# Substitutions in an antibody Fv modelled against a bacterial cupin

The starting design is an antibody Fv that sits against several strands and neighbouring loops of a bacterial cupin. Every structure and effect described here is computed, and none rests on a binding measurement.

Target: MAEERRFKITDFADIPAVPCPCGMSRRAFAESSGGRISFHVVEISTDARMHYHKNHIEIYYILEGSGFLEVDGEKTAVKPGMSILIKEYCRHRSVGKLKIVNVSLPAFDPEDEWFD

Starting design: VH: DVQLQESGPSLVKPSQTLSLTCSVTGDLKSFLGVSWIRKFPGNRLEYMGYVLYSGEIDYNPSLKSRISITRDTSKNQYYLDLNSVTTEDTATYYCANEYLEYWGQGTLVTVSA VL: DIVLTQSPATLSVTPGNSVSLSCRASQSIINFLHWYQQKSHESPRLLIKFASTLESGIPSRFSGSGSGTDFTLSINSVETEDFGMYFCQQAIKLPFTFGGGTKLEIK

Structure prediction before any mutation:
Amino acid sequence: MAEERRFKITDFADIPAVPCPCGMSRRAFAESSGGRISFHVVEISTDARMHYHKNHIEIYYILEGSGFLEVDGEKTAVKPGMSILIKEYCRHRSVGKLKIVNVSLPAFDPEDEWFD
Amino acid sequence: DVQLQESGPSLVKPSQTLSLTCSVTGDLKSFLGVSWIRKFPGNRLEYMGYVLYSGEIDYNPSLKSRISITRDTSKNQYYLDLNSVTTEDTATYYCANEYLEYWGQGTLVTVSA
Amino acid sequence: DIVLTQSPATLSVTPGNSVSLSCRASQSIINFLHWYQQKSHESPRLLIKFASTLESGIPSRFSGSGSGTDFTLSINSVETEDFGMYFCQQAIKLPFTFGGGTKLEIK
Repeated sequence: MAEERRFKITDFADIPAVPCPCGMSRRAFAESSGGRISFHVVEISTDARMHYHKNHIEIYYILEGSGFLEVDGEKTAVKPGMSILIKEYCRHRSVGKLKIVNVSLPAFDPEDEWFD
Repeated sequence: DVQLQESGPSLVKPSQTLSLTCSVTGDLKSFLGVSWIRKFPGNRLEYMGYVLYSGEIDYNPSLKSRISITRDTSKNQYYLDLNSVTTEDTATYYCANEYLEYWGQGTLVTVSA
Repeated sequence: DIVLTQSPATLSVTPGNSVSLSCRASQSIINFLHWYQQKSHESPRLLIKFASTLESGIPSRFSGSGSGTDFTLSINSVETEDFGMYFCQQAIKLPFTFGGGTKLEIK
């Protein structure tokens, strides 16, 4: 049996993109972290529906593009290099064409997406 | 580089609708949409709102009952309609990109009987 | 709406001297503050974005500083082409808002 490693290295180019409400997502680390986190590279190509999560926080990091982030009713312009902490119950959506990192703590649960 | 140019009438009568067109050309790789801004006599600037290429809209609440911003992506044209104008709507109107980096030359619209 | 207060309203300067223009926000806008120059019969020209980032093609005698609520535009060794109006604009929250302007004029 191979020895268990205490790290994992992934090239997201090797991860198949899957559809999400706002575009396409590549996801890693949910299983390998034991559900502690999931790491997403998201290509946002359409305006997302306003939503929130009850059981996790998210961190966005803006990689590319221009647009706005609407968080609890406040729209702000975003630029590459910005980081945004989104806590439980915080209503949020992205507007415009963006490429982001989205980290979920704990790991993303597709059943934990709520709308008003 | 993105180039924007406003066009439309320079004189509008009170109670009518002010209608302007913004024509957009150049490198649209990073272009998200058009904002409209106006400058009143006395140098006060007011952000009016935007429409993005996706159709997403955001209007200044001060104008929300009177303003409509639309677009035709096949023509790269963006439109401003401001209803029920008064002489207080006399201003120079500008279109710009979403972050106000590139501006058109502006068009003076006078509201007068 | 976030209110931006610019001071002074008018600033008279002899070419070759340096000046600073002030913009104060009614609440924190982090660094989401842009500076524009507008000369007579021209459209606004972006000078500085995000408080301190010089826009491409703008002379290096222009600089911006500040964060939170207090911001400064500095012009080192003013040239005759610099006279005109200067506006600040906040870009953190819609609707975007502008300051009332500072007129830079020859002394």

Numbering is sequential along each chain. Heavy-chain Y50 and light-chain L94 and F96 gather around target F68. Heavy-chain E56 and D58 form salt bridges with target K75, while light-chain F32 rests against target A77 and M82. Each round alters the parent, meaning the best design so far.

Round 1. The substitutions are heavy-chain E98T+Y99L. E98 grazes target F68, while Y99 lies against target S66 and A77 and hydrogen-bonds to the backbone of G67 and V78. If the pair goes ahead, the parent is predicted to be outperformed, so both carry forward. T98 and L99 now contact target F68, and heavy-chain F31 gains a backbone hydrogen bond to target K97. Closer packing around the target's ring probably outweighs the lost tyrosine bonds.

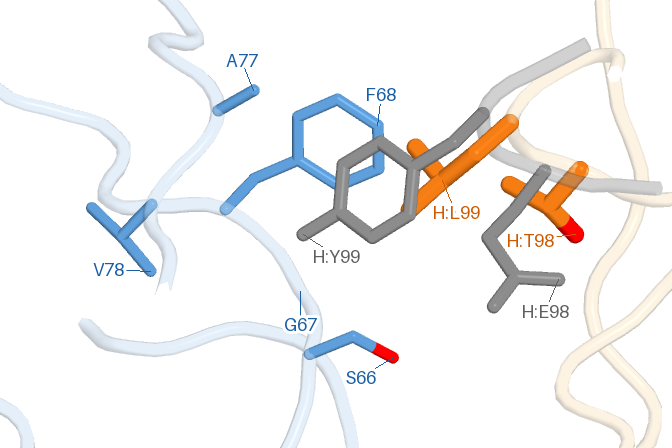
Heavy-chain E98T+Y99L beside target S66, G67, F68, A77 and V78, with old side chains gray, new ones orange and target residues blue. Here and below, any dashes link polar atoms that lie close in one sampled model; the text counts only contacts that most of the models share.

Round 2. Heavy-chain F31Y comes with light-chain L94Y. F31 bonds through its backbone to target K97; L94 touches target F68 and K75 and shares a backbone hydrogen bond with K75. As for this pair, the design ends up with far worse predicted binding. Y94 keeps target K75 but loses F68, Y31 disengages, and heavy-chain L32, Y53 and E56 also lose contacts. The larger side chains may shift the whole fit.

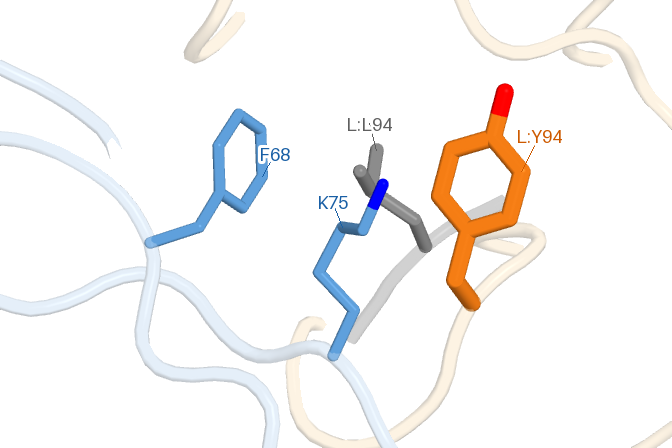
Light-chain L94Y beside target F68 and K75.

Round 3. Heavy-chain L99G comes with light-chain N31K. L99 contacts target F68, and N31 only brushes target K79. If these substitutions are made, the design is expected to bind far worse. No reliable pose emerges. Glycine removes packing and loosens the loop, and the new lysine may repel target K79.

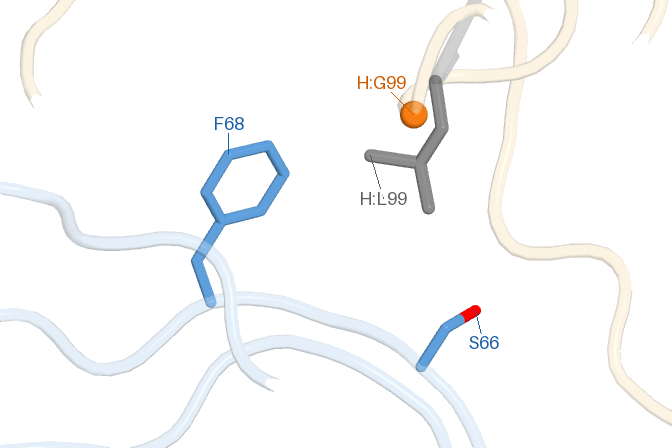
Heavy-chain L99G beside target S66 and F68.

Round 4. Heavy-chain Y50V joins light-chain F32I+L94D. Y50 and L94 both engage target F68 and K75, while F32 covers target A77, K79 and M82. With these substitutions, the design likely ranks far below the parent as a binder. Its placement is uncertain, but removing aromatic rings and putting a charge near target F68 plausibly undermines the hydrophobic packing.

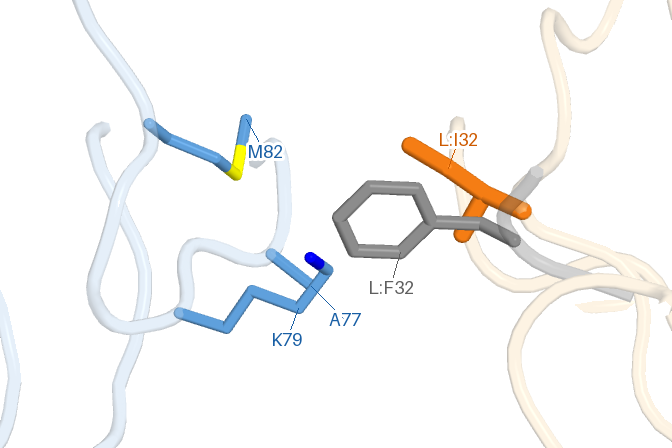
Light-chain F32I, laid onto the parent's pose, beside target A77, K79 and M82.

Round 5. Next comes heavy-chain Y53G+E56N. Y53 leans on target K97; E56 forms salt bridges with target K75 and R93, touches V95 and lies near the like-charged E70. The prediction for this variant is that it binds worse. G53 makes no steady contact, and N56 retains only target V95. Any relief from repulsion apparently fails to repay the lost packing and salt bridges.

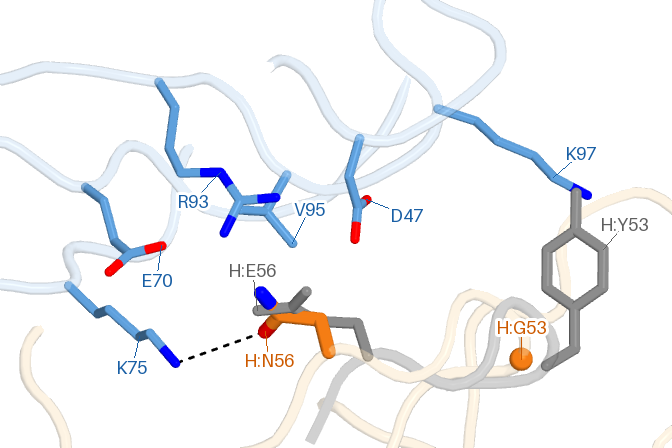
Heavy-chain Y53G+E56N beside target D47, E70, K75, R93, V95 and K97.

Round 6. The substitutions are heavy-chain L52G+S54V+D58N. L52 skims target V95, S54 meets target T46, and D58 pairs with the charge of target K75. If they go ahead, the parent is predicted to remain by far the better binder. The variant has no dependable pose to explain this, though the neutralized acid and a more flexible loop are reasonable suspects.

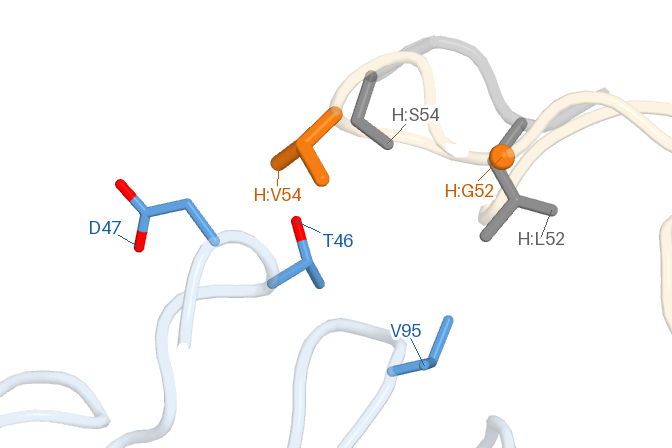
Heavy-chain L52G+S54V beside target T46, D47 and V95.

Round 7. Heavy-chain E56S accompanies light-chain F32H+L94P. E56 bridges target K75 and R93, F32 covers the patch around target M82, and L94 touches target F68 and bonds to the backbone of K75. As for this set, modelled binding ends up far worse. The new contacts cannot be assigned with confidence. Serine lacks the charge, histidine is more polar, and proline cannot donate a backbone hydrogen bond, so each could contribute.

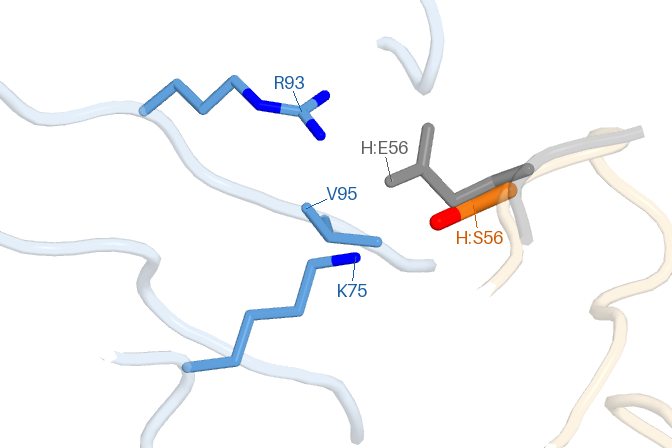
Heavy-chain E56S, laid onto the parent's pose, beside target K75, R93 and V95.

Round 8. Light-chain I30L+I92L changes side-chain branching. I30 has no steady target contact, while I92 touches target T76 and shares a backbone hydrogen bond with A77. If the pair is made, the design is predicted to bind better, and it becomes the parent. The contacts at both positions stay the same, so they do not explain the gain.

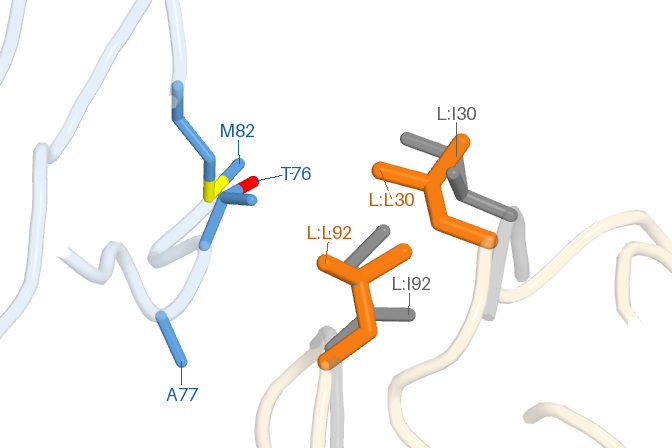
Light-chain I30L+I92L with target T76, A77 and M82.

Round 9. Heavy-chain L99N comes with light-chain F32Y. L99 sits against target F68, and F32 against target A77, K79 and M82. With this pair, the design likely ranks below the parent as a binder. Y32 preserves the ring's contacts, whereas N99 only grazes target S66 and F68. Lost leucine packing is a plausible cause, although the added hydroxyl may also cost something.

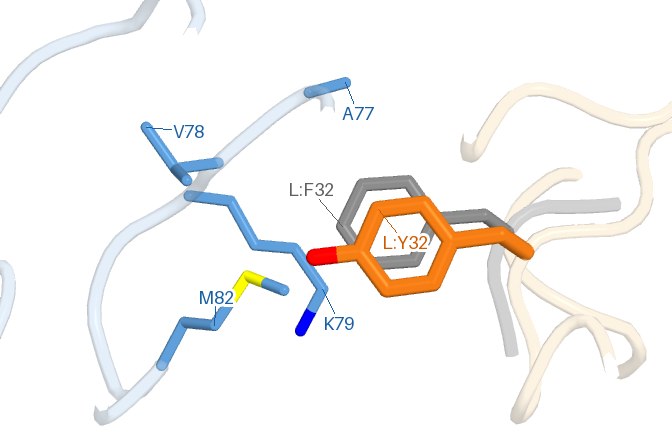
Light-chain F32Y beside target A77, V78, K79 and M82.

Round 10. The substitutions are heavy-chain S30R+E56D+L99E. S30 brushes target K97, E56 bridges target K75 and R93, and L99 contacts target F68. The computed verdict on this variant is that it binds better, and all three carry forward. R30 remains peripheral, D56 keeps the salt bridges, and E99 hydrogen-bonds to target S66, which heavy-chain L32 now also touches. The new contacts or the shorter acid may help, but no substitution is tested alone.

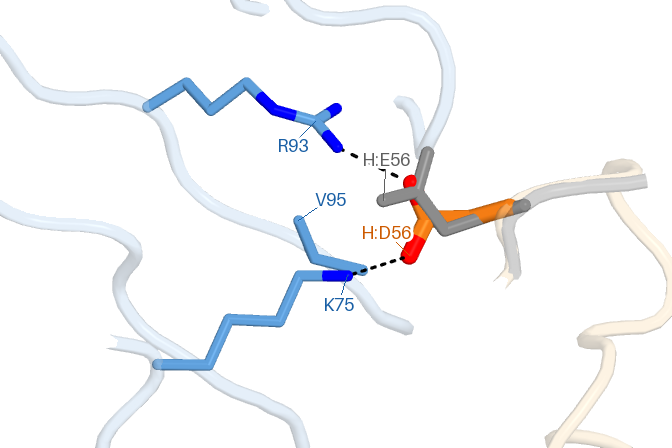
Heavy-chain E56D beside target K75, R93 and V95.

Round 11. Next is heavy-chain F31Y+Y50Q. The backbone of F31 bonds to target K97; Y50 touches target F68 and hydrogen-bonds to K75. If the pair goes ahead, the parent is expected to be much the better binder. Q50 keeps target F68 but loses K75. Heavy-chain K29, Y31 and L32 release target K97, although light-chain K93 gains a hydrogen bond to target T76. The same heavy-chain loop loses contacts in round 2, which casts suspicion on F31Y without isolating it.

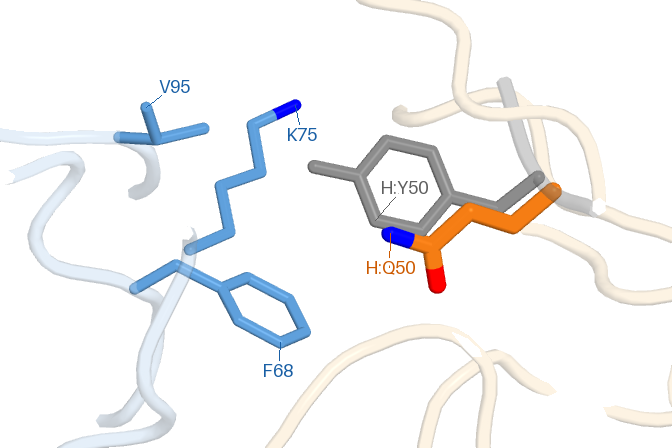
Heavy-chain Y50Q beside target F68, K75 and V95.

Round 12. Heavy-chain E99L joins light-chain N31D. E99 hydrogen-bonds to target S66, and N31 scarcely reaches target K79. As for this pair, predicted binding ends up about the same, and the parent stays. L99 returns to target F68, and D31 forms a salt bridge with target K79. These gains may simply balance the lost hydrogen bond.

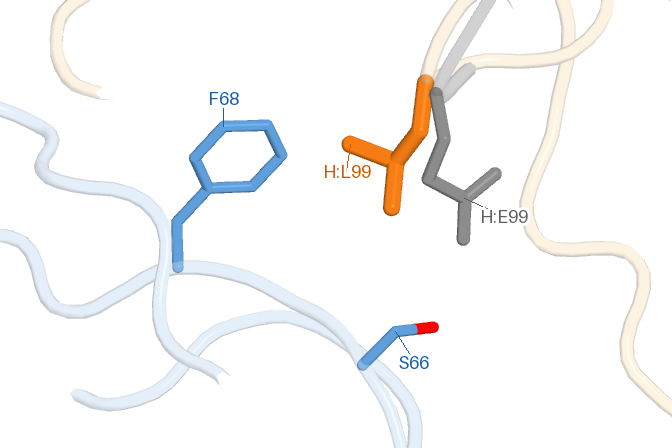
Heavy-chain E99L beside target S66 and F68.

Round 13. Heavy-chain L32S accompanies light-chain N31L+L94A. L32 nestles against target S66, G96 and K97, N31 skims target K79, and L94 engages target F68 and K75. If these are made, the design is predicted to bind far worse. It cannot be placed reliably, perhaps because shrinking both leucines removes hydrophobic support from both chains.

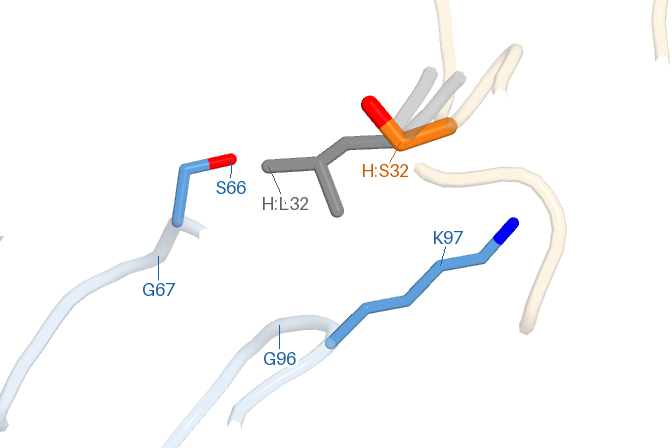
Heavy-chain L32S, laid onto the parent's pose, beside target S66, G67, G96 and K97.

Round 14. Heavy-chain L32H+E99N replaces residues that both contact target S66, with L32 also reaching target G96 and K97. With this pair, the design likely ranks far below the parent as a binder. H32 merely brushes target K97, N99 disengages, and heavy-chain K29, F31 and Y53 lose their hold on that lysine. A polar ring may fit poorly where leucine supports the surrounding contacts, though losing the acid could also matter.

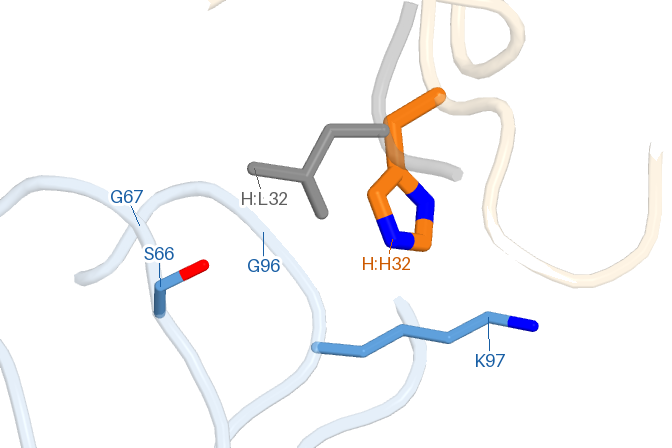
Heavy-chain L32H beside target S66, G67, G96 and K97.

Round 15. The substitutions are heavy-chain R30Y+D56N. R30 lightly touches target K97, and D56 forms salt bridges with target K75 and R93. For this variant, the prediction is far worse binding. Y30 has no steady contact, while N56 hydrogen-bonds to target D47 and K75 and still touches V95. Asparagine resembles aspartate in size, so lost charge is a likely reason, with the tyrosine's share unknown.

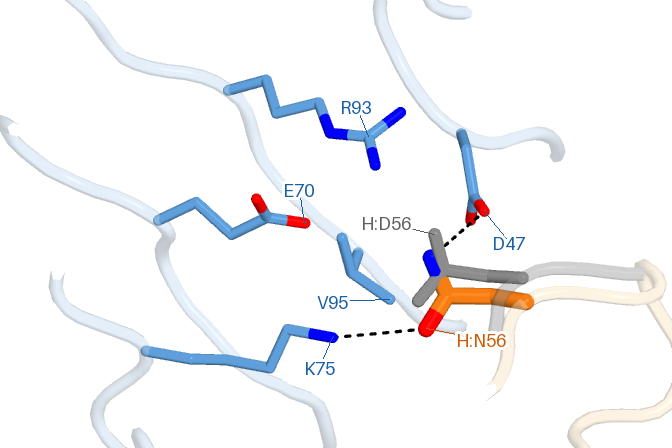
Heavy-chain D56N beside target D47, E70, K75, R93 and V95.

Round 16. Heavy-chain K29R+I57V joins light-chain F32D. The backbones of K29 and I57 bond to target K97 and K75 respectively, and F32 covers target A77, K79 and M82. If these go ahead, the parent is predicted to stay far ahead as a binder. The variant's pose is unresolved. The heavy-chain substitutions are conservative, so trading a ring for an acid on a largely nonpolar patch seems the likeliest cause.

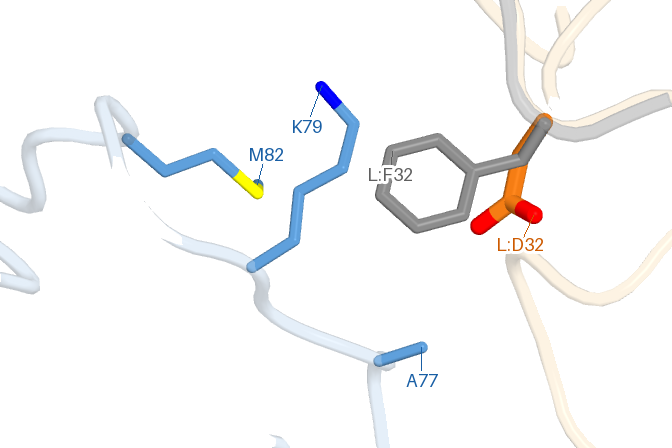
Light-chain F32D, laid onto the parent's pose, beside target A77, K79 and M82.

The best design comes from round 10 and is predicted to bind far better than the start, with a confidently modelled interface. It carries heavy-chain S30R+E56D+E98T+Y99E and light-chain I30L+I92L.

Final design: VH: DVQLQESGPSLVKPSQTLSLTCSVTGDLKRFLGVSWIRKFPGNRLEYMGYVLYSGDIDYNPSLKSRISITRDTSKNQYYLDLNSVTTEDTATYYCANTELEYWGQGTLVTVSA VL: DIVLTQSPATLSVTPGNSVSLSCRASQSILNFLHWYQQKSHESPRLLIKFASTLESGIPSRFSGSGSGTDFTLSINSVETEDFGMYFCQQALKLPFTFGGGTKLEIK

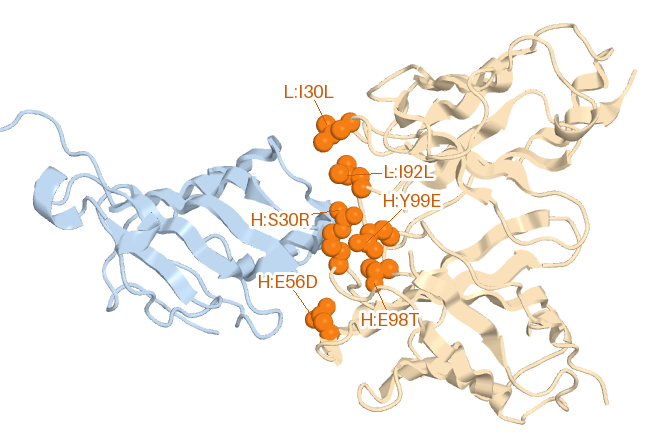
The final complex, with the target pale blue, the binder pale orange and side chains that differ from the start as orange spheres.

Because every round combines substitutions, the preferences at single positions are inferences. The predictions favor packing around target F68 by heavy-chain Y50 and T98 and light-chain L94 and F96, plus light-chain F32 over target A77 and M82. They favor acids at heavy-chain 56 and 58 facing target K75, the former also reaching R93. Heavy-chain F31, L32 and Y53 hold the region around target K97, while light-chain L92 and L94 pair with the target's backbone. Heavy-chain 99 accepts either leucine against target F68 or glutamate bonded to S66. The predictions argue against neutralizing the acids at heavy-chain 56 and 58, putting glycine into the contact loops, swapping heavy-chain F31 for tyrosine, or making the main hydrophobic anchors smaller or more polar.